The target is a small protein called cysteine-rich KTR, or possibly one domain of it, and the binder is an antibody Fv. The site spreads over several strands and the loops and helices beside them, mixing hydrophobic side chains with charged ones.

Target sequence: MDIIPFENTWPYDKIGEDIYINECPYCGTRNILTAMKVKDLEWAKEEIKTYINMPCCHKRMHIVFADEDYLWTTEPLRRRERKA

Starting Fv: VH: EVQLVQSGAEVKKPGASVKVSCKASGYTFTDYALHWVRQAPGQGLEWIGYIYPVNGLITYARKFQGRVTMTADTSTSTVYMELSSLRSEDTAVYYCARLVDLGDTTDDYWGQGTLVTVSS VL: DVQVTQSPSSLSASVGDRVTITCRSSQSLRNPNGDNLLSWYLHKPGKAPQLLIYEASNRASGVPDRFSGSGSGTDFTLTISSLQPEDFATYYCQQSLRNEITFGQGTKVEIK

Predicted complex (target, then binder):
Amino acid sequence: MDIIPFENTWPYDKIGEDIYINECPYCGTRNILTAMKVKDLEWAKEEIKTYINMPCCHKRMHIVFADEDYLWTTEPLRRRERKA
Amino acid sequence: EVQLVQSGAEVKKPGASVKVSCKASGYTFTDYALHWVRQAPGQGLEWIGYIYPVNGLITYARKFQGRVTMTADTSTSTVYMELSSLRSEDTAVYYCARLVDLGDTTDDYWGQGTLVTVSS
Amino acid sequence: DVQVTQSPSSLSASVGDRVTITCRSSQSLRNPNGDNLLSWYLHKPGKAPQLLIYEASNRASGVPDRFSGSGSGTDFTLTISSLQPEDFATYYCQQSLRNEITFGQGTKVEIK
């Protein structure tokens, strides 16, 4: 199992066939319904590379893996308590 | 302009370890993964693994798991690949490379290669 | 786990010939976004590999128009429309669908 920094993870919710993100890490918009479906999430759990185009700001979230709680990304999506 | 400059050739005995360096310049070091690829004499290209320097995210090829360690030093913009328990079949030219990744880049960049010779 | 296999393993050709190399993957290289994550490389002895094609059909910067890539899913083709003297080399396909990357075994293009 690979080790990933917490900064490179982002939580998601699975509701029916849809994947939601509570808050966009890029623009802060809340309650995002992504275009990702459960079938696409299952591919990410198999380490198939993909991205989500965020409908709120059109930034791409690049995903290298997913677990039951988090999407795993190639870039940090949050900063630690250090200045940027 | 992007440059990847590798350390010099190494001669090692079976059972030893080798550590090859790759110093990057001309781009933001922390934005891209660096890959290691080797070619043994008369063989094709073989991928070893990658590291994302920003956070240390690593994937190794299964063949090398347990024998390979990759690290990055962001203060010197340098990635290291260490291969342990060397065997004669590890004799190869080792390359570091910034490869095209999904939605990231459209061009690749390669180091000049480092010859590692394993002989008794 | 994802294997890619090239055909042929070698070929002989003359300057000006049309050359076709195929790459077959053990599983589809198409991701959820519809991208085909297959690249083609050229490699000459004593030099680093050089990217020719990424995402199945896109030419890398500075790659001549005679190189083209096609295919999707499991079957991919590199075509050199008119072989030039500098094109005698070994060509590799490479999948990047998963985090673990694999190269094909190579196709050596030799002068006839």
């Amino acid at each position: 199992m690979d080790i990933i920094p917490f900064e490179n993870t982002w939580p998601y919710d699975k509701i029916g066939e849809d994947i939601y993100i509570n808050e966009c890490p890029y623009c802060g918009t809340r309650n995002i319904l992504t275009a990702m479906k459960v079938k696409d999430l299952e591919w990410a759990k198999e380490e198939i590379k993909t991205y989500i185009n965020m409908p709120c700001c059109h930034k791409r979230m690049h995903i290298v893996f997913a677990d039951e709680d988090y999407l795993w990304t190639t870039e940090p999506l949050r900063r630690r308590e250090r200045k940027a | 302009e992007v440059q990847l400059v590798q350390s010099g050739a190494e001669v090692k005995k079976p059972g030893a370890s080798v550590k090859v360096s790759c110093k990057a310049s001309g781009y933001t070091f922390t934005d891209y993964a660096l890959h290691w690829v080797r070619q043994a004499p008369g063989q094709g290209l073989e991928w070893i693994g990658y590291i994302y320097p920003v956070n240390g995210l690593i994937t190794y090829a299964r063949k090398f798991q347990g024998r390979v360690t990759m690290t990055a030093d962001t203060s010197t913009s340098t990635v290291y690949m260490e291969l342990s328990s060397l065997r004669s079949e590890d004799t190869a030219v080792y390359y570091c490379a910034r490869l095209v990744d999904l939605g990231d880049t459209t061009d690749d960049y390669w180091g000049q290669g480092t010859l590692v010779t394993v002989s008794s | 786990d994802v294997q890619v296999t090239q055909s042929p393993s070698s070929l002989s050709a003359s300057v000006g010939d049309r050359v076709t190399i195929t790459c077959r993957s053990s599983q589809s290289l198409r991701n959820p976004n519809g991208d085909n994550l297959l690249s083609w490389y050229l490699h000459k002895p004593g030099k680093a590999p050089q990217l020719l094609i990424y995402e199945a059909s896109n030419r890398a910067s500075g790659v001549p128009d005679r190189f083209s890539g096609s295919g999707s899913g499991t079957d991919f083709t590199l075509t050199i429309s008119s072989l030039q003297p500098e094109d005698f080399a070994t060509y590799y396909c490479q999948q990047s669908l998963r985090n673990e990357i694999t190269f094909g075994q190579g196709t050596k293009v030799e002068i006839k």

Numbering runs sequentially along each chain and follows no antibody scheme. The structures are computed, and every effect on binding is a judgement from how a prediction model rates the interface, with nothing measured.

At the start, light CDR-L1 and CDR-L3 hold the target around Ile48 to Tyr51, with heavy CDR-H3 alongside. Heavy CDR-H2 reaches target Pro5, Asn8, Thr74 and Pro76. Each trial alters the best design so far, the incumbent.

The first trial is light L97Q, in CDR-L3, where the leucine rests against target Ile48 and pairs its backbone with that of target Lys49. Predicted binding is essentially unchanged, and the leucine stays. Glutamine keeps both contacts, probably because its methylenes can cover Ile48 and the hydrogen bond needs only the main chain.

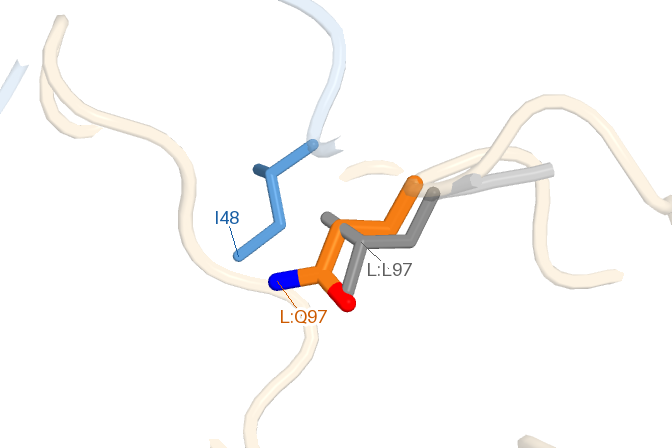
Light L97Q beside target Ile48, with the old side chain in gray, the new one in orange and the target in blue. These views use one predicted model apiece and draw its polar contacts as dashes; the text counts only contacts that most of the models share.

Light L97K replaces the same leucine, on target Ile48, with a positively charged side chain. This variant ranks worse. It cannot be placed reliably on the target, so there are no contacts to interpret. Since glutamine is tolerated, the trouble may be the charge, close to target Lys49.

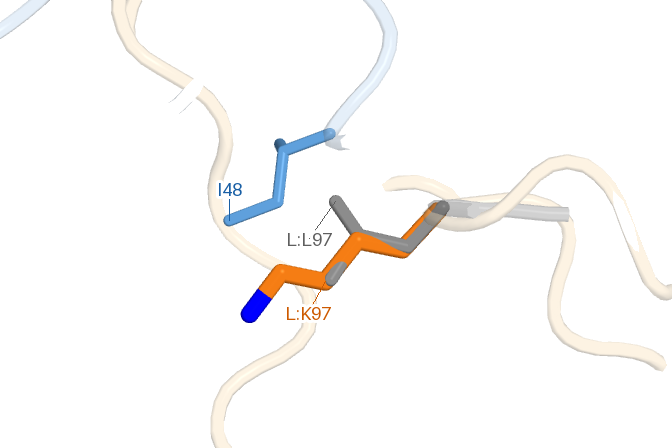
Light L97K with target Ile48.

Next door, light R98H changes an arginine that hydrogen-bonds to the backbone of target Glu46. Predicted binding is reduced. Again the modelled complex is too uncertain to read. Histidine may fit poorly against this part of the target, but that is conjecture.

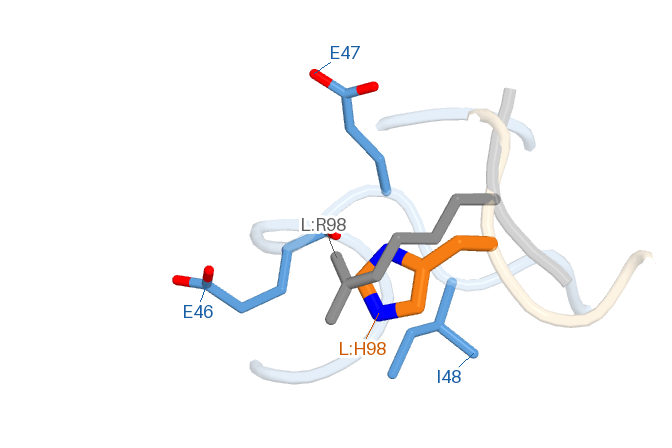
Light R98H with target Glu46, Glu47 and Ile48.

Heavy N55S shortens a CDR-H2 residue that lies against target Pro5 and hydrogen-bonds to target Asn8. The variant scores far above the starting design and becomes the incumbent. Serine keeps the bond to Asn8 and now sits against target Pro76. Further along, heavy Leu57 meets target Thr74, and heavy Ile58 forms main-chain hydrogen bonds with target Asp2 and Ile3. The smaller side chain probably lets CDR-H2 settle where it can pair with the target's N-terminal strand.

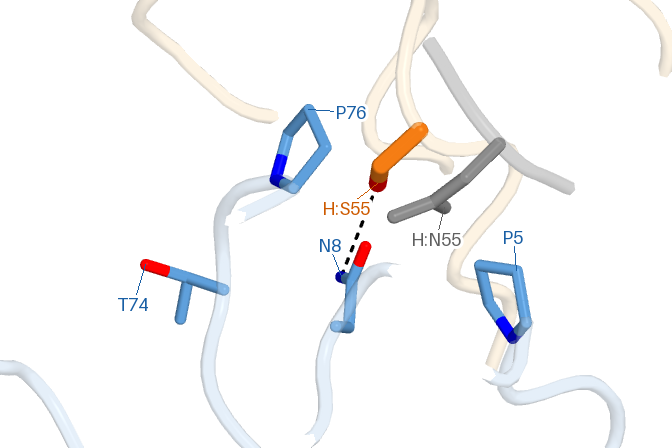
Heavy N55S with target Pro5, Asn8, Thr74 and Pro76.

Heavy Y50R replaces a CDR-H2 tyrosine that only grazes target Met1. The result is expected to be a weaker binder. The arginine lies near target Lys49, and several heavy-chain contacts go: Ser55 with target Asn8, Leu57 with target Thr74, and Ile58 with target Asp2. Repulsion between the positive charges plausibly shifts the loop.

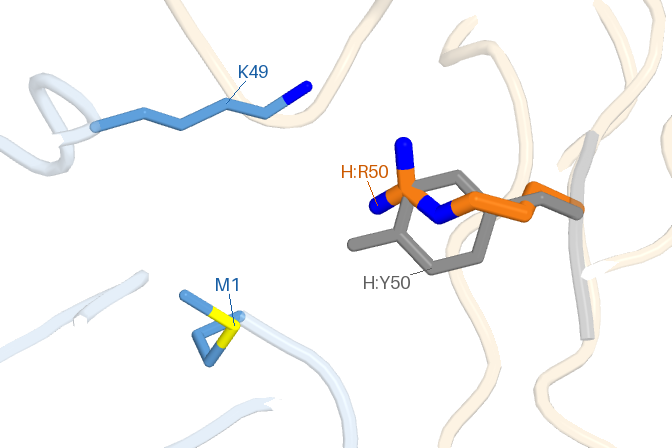
Heavy Y50R with target Met1 and Lys49.

In CDR-L3, light N99D alters an asparagine that touches target Met1 and hydrogen-bonds to the backbone of target Val64. It scores below the incumbent. Aspartate still touches Met1 but loses the bond, and the links from light Ser96 to target Lys49 and heavy Ser55 to target Asn8 also disappear. The likely cause is that an amide can donate a hydrogen bond to a backbone carbonyl, while a carboxylate cannot.

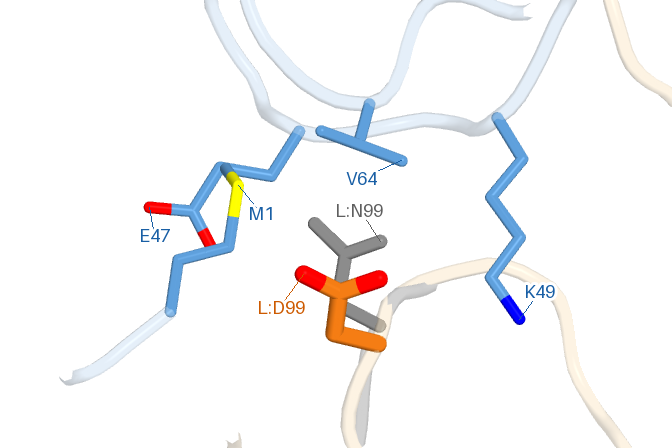
Light N99D with target Met1, Glu47, Lys49 and Val64.

Heavy V54D puts an acid into CDR-H2. The valine lies against target Pro76 in the starting design but has no consistent partner in the incumbent. Predicted binding is improved, and the change is carried forward with N55S. The aspartate forms a salt bridge with target Arg79, which seems to give an idle position a useful job.

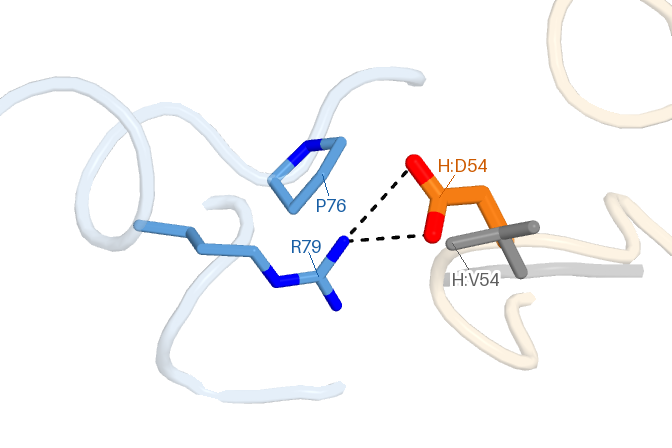
Heavy V54D with target Pro76 and Arg79.

Light D35L removes an acid from CDR-L1, where it makes only glancing contact with target Tyr51. This ranks better and becomes the new incumbent. The leucine's contact with Tyr51 is just as marginal. Elsewhere, heavy Asp54 adds a backbone hydrogen bond with target Arg79, while heavy Asp104 lets go of target His62. The local contacts do not explain the gain, though a neutral residue may be cheaper than an acid to shield partly from water.

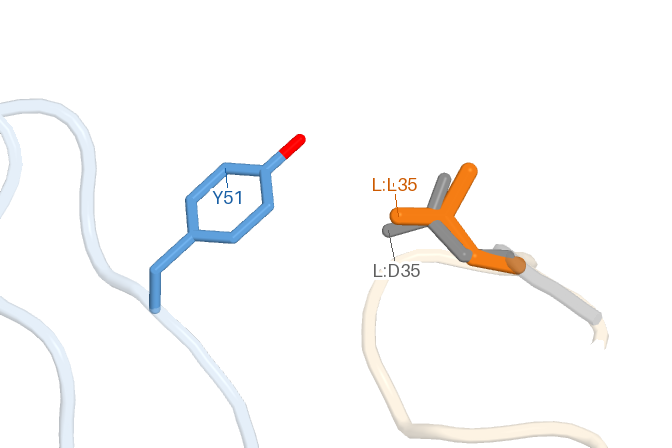
Light D35L with target Tyr51.

Heavy G103Y adds a large ring to CDR-H3, at a glycine that makes a backbone hydrogen bond with target Arg60. The variant ranks about level with the incumbent and is not kept. Tyrosine lies against target Lys49, His62, Ile63, Val64 and Thr74 and bonds to the Ile63 backbone, and heavy Asp101 recovers its original salt bridge with Lys49. However, the backbone bond to Arg60 goes, as do those from heavy Leu102 to target His62 and heavy Asp54 to target Arg79. Gains and losses appear to cancel.

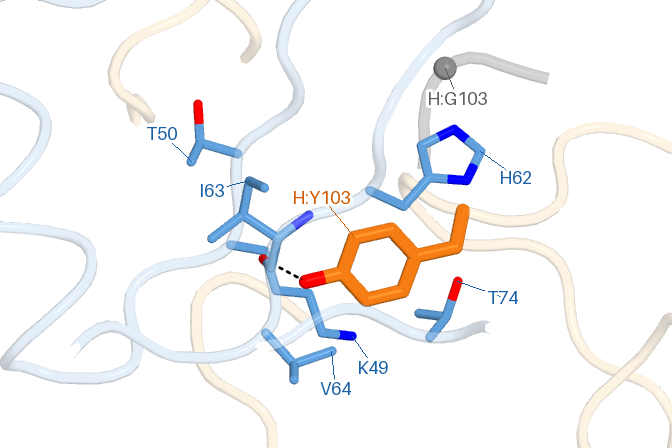
Heavy G103Y, with the old binder laid onto the new pose, among target Lys49, Thr50, His62, Ile63, Val64 and Thr74.

Heavy Y52H changes the CDR-H2 ring that leans on target Thr74. Predicted binding is reduced. Histidine hardly reaches Thr74, and although a few contacts form elsewhere, heavy Thr59 leaves target Met1, light Arg98 leaves target Ile48, and heavy Asp54 loses its backbone bond with target Arg79. The larger ring is probably needed to fill this space and steady the loop.

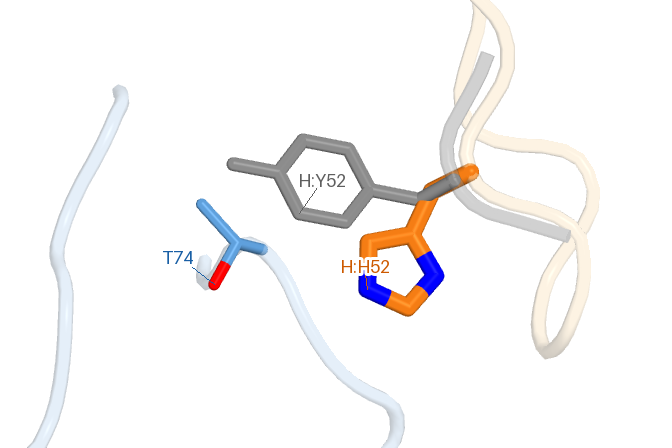
Heavy Y52H with target Thr74.

Heavy I58L moves the branch point of a residue that touches target Ile3 and pairs with the main chain of target Asp2 and Ile3. The ranking hardly moves, so isoleucine remains. Leucine lies against both target residues but keeps the main-chain bond only with Ile3, and heavy Leu57 and light Asn99 lose touch with target Met1. Either aliphatic side chain seems to preserve enough of the strand pairing.

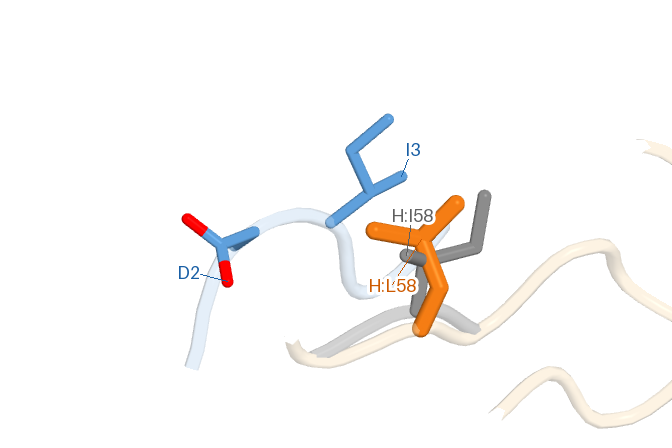
Heavy I58L with target Asp2 and Ile3.

Heavy D31N neutralizes a CDR-H1 aspartate that has no lasting contact with the target. Predicted binding stays about the same, and the change is dropped. Asparagine finds no partner either, which suggests that this position contributes little.

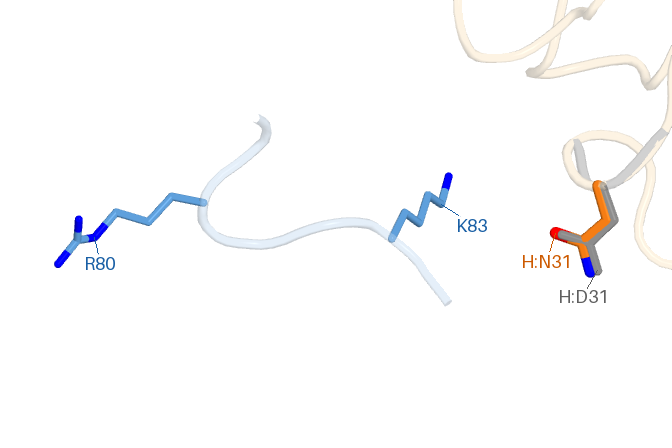
Heavy D31N with target Arg80 and Lys83.

Light N99Y returns to the asparagine bonded to the backbone of target Val64, which in this incumbent touches both target Met1 and Lys49. The variant ranks worse. Tyrosine lies against target Glu47 instead, and heavy Leu57 comes off Met1. Like aspartate, it gives up the Val64 bond, which strengthens the inference that the small amide matters here.

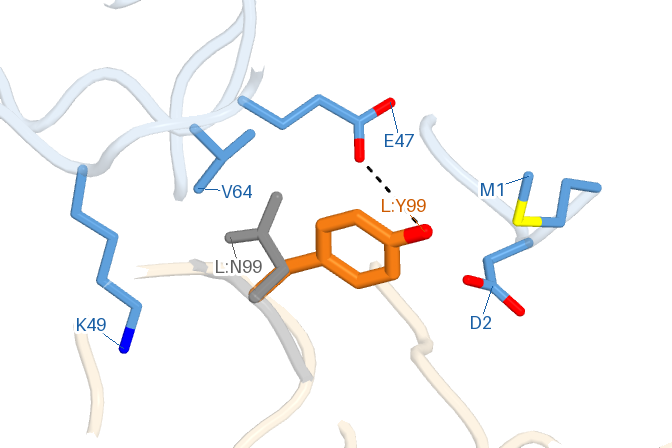
Light N99Y with target Met1, Asp2, Glu47, Lys49 and Val64.

Light R98I replaces the arginine that bonds to the backbone of target Glu46 and now also rests on target Ile48. It scores about even with the incumbent, which keeps its arginine. Isoleucine loses the hydrogen bond but fits against target Glu47 and Ile48. Aliphatic contact can apparently stand in for the bond, so histidine's earlier result may reflect shape more than lost charge, although that trial uses a different background.

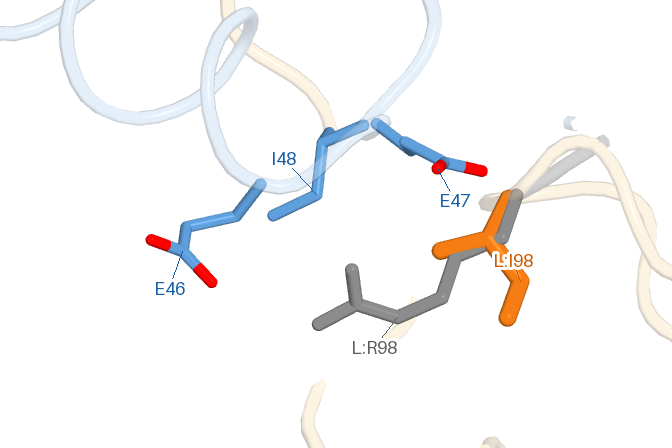
Light R98I with target Glu46, Glu47 and Ile48.

Heavy L57M changes a CDR-H2 leucine nestled among target Met1, Ile4 and Thr74. Predicted binding is about unchanged, and leucine is retained. Methionine keeps Ile4 and Thr74 and trades Met1 for target Val64. Heavy Thr59 shifts from Met1 to target Asp2, while heavy Ile58 and Tyr60 lose their backbone bonds to Asp2. The patch seems to accept either hydrophobic residue, with some rearrangement.

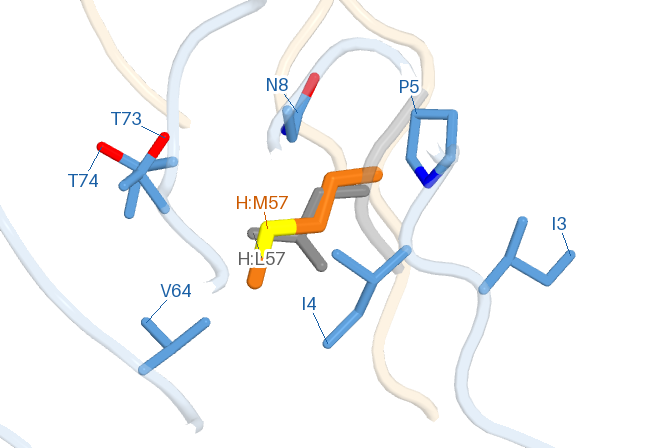
Heavy L57M with target Ile3, Ile4, Pro5, Asn8, Val64, Thr73 and Thr74.

The best design overall carries heavy V54D/N55S and light D35L. It ranks far better than the start, and its interface is predicted with confidence.

Final Fv: VH: EVQLVQSGAEVKKPGASVKVSCKASGYTFTDYALHWVRQAPGQGLEWIGYIYPDSGLITYARKFQGRVTMTADTSTSTVYMELSSLRSEDTAVYYCARLVDLGDTTDDYWGQGTLVTVSS VL: DVQVTQSPSSLSASVGDRVTITCRSSQSLRNPNGLNLLSWYLHKPGKAPQLLIYEASNRASGVPDRFSGSGSGTDFTLTISSLQPEDFATYYCQQSLRNEITFGQGTKVEIK

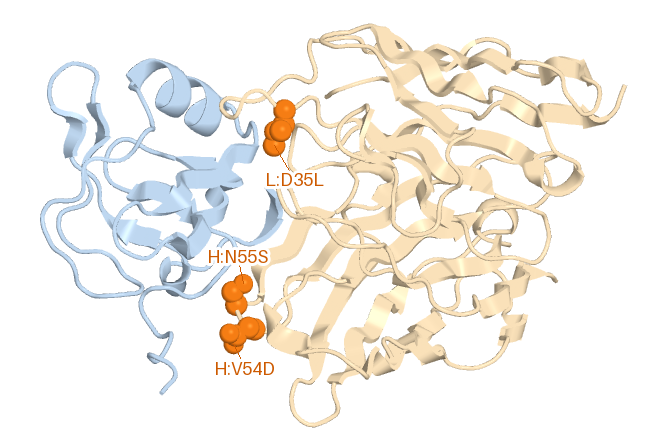
The whole final complex, with the target in pale blue, the binder in pale orange and the side chains that differ from the start as orange spheres.

The predictions favor a binder that engages this target's backbone in separate regions. Around target Lys49 to Tyr51, light Asn31, Asn33, Ser96 and Leu97 supply hydrogen bonds, with light Pro32 and heavy Leu102 adding nonpolar contact and heavy Asp104 bridging to target Arg60. Of these, only light 97 is varied in the trials. At the target's N-terminal strand, heavy Leu57 to Tyr60 run alongside, an arrangement that appears to benefit from a small hydrogen-bonding serine at heavy 55.

Around those anchors, the favored side chains are an acid at heavy 54 facing target Arg79, tyrosine at heavy 52 on target Thr74, asparagine at light 99 for the backbone of target Val64 and, for less clear reasons, leucine over aspartate at light 35. Heavy 57 and 58 tolerate similar hydrophobic residues, light 97 takes leucine or glutamine, and light 98 takes arginine or isoleucine. Extra bulk at heavy 103 brings no net predicted gain. The predictions argue against positive charge near target Lys49, at heavy 50 or light 97, against histidine at heavy 52 or light 98, and against aspartate or tyrosine at light 99.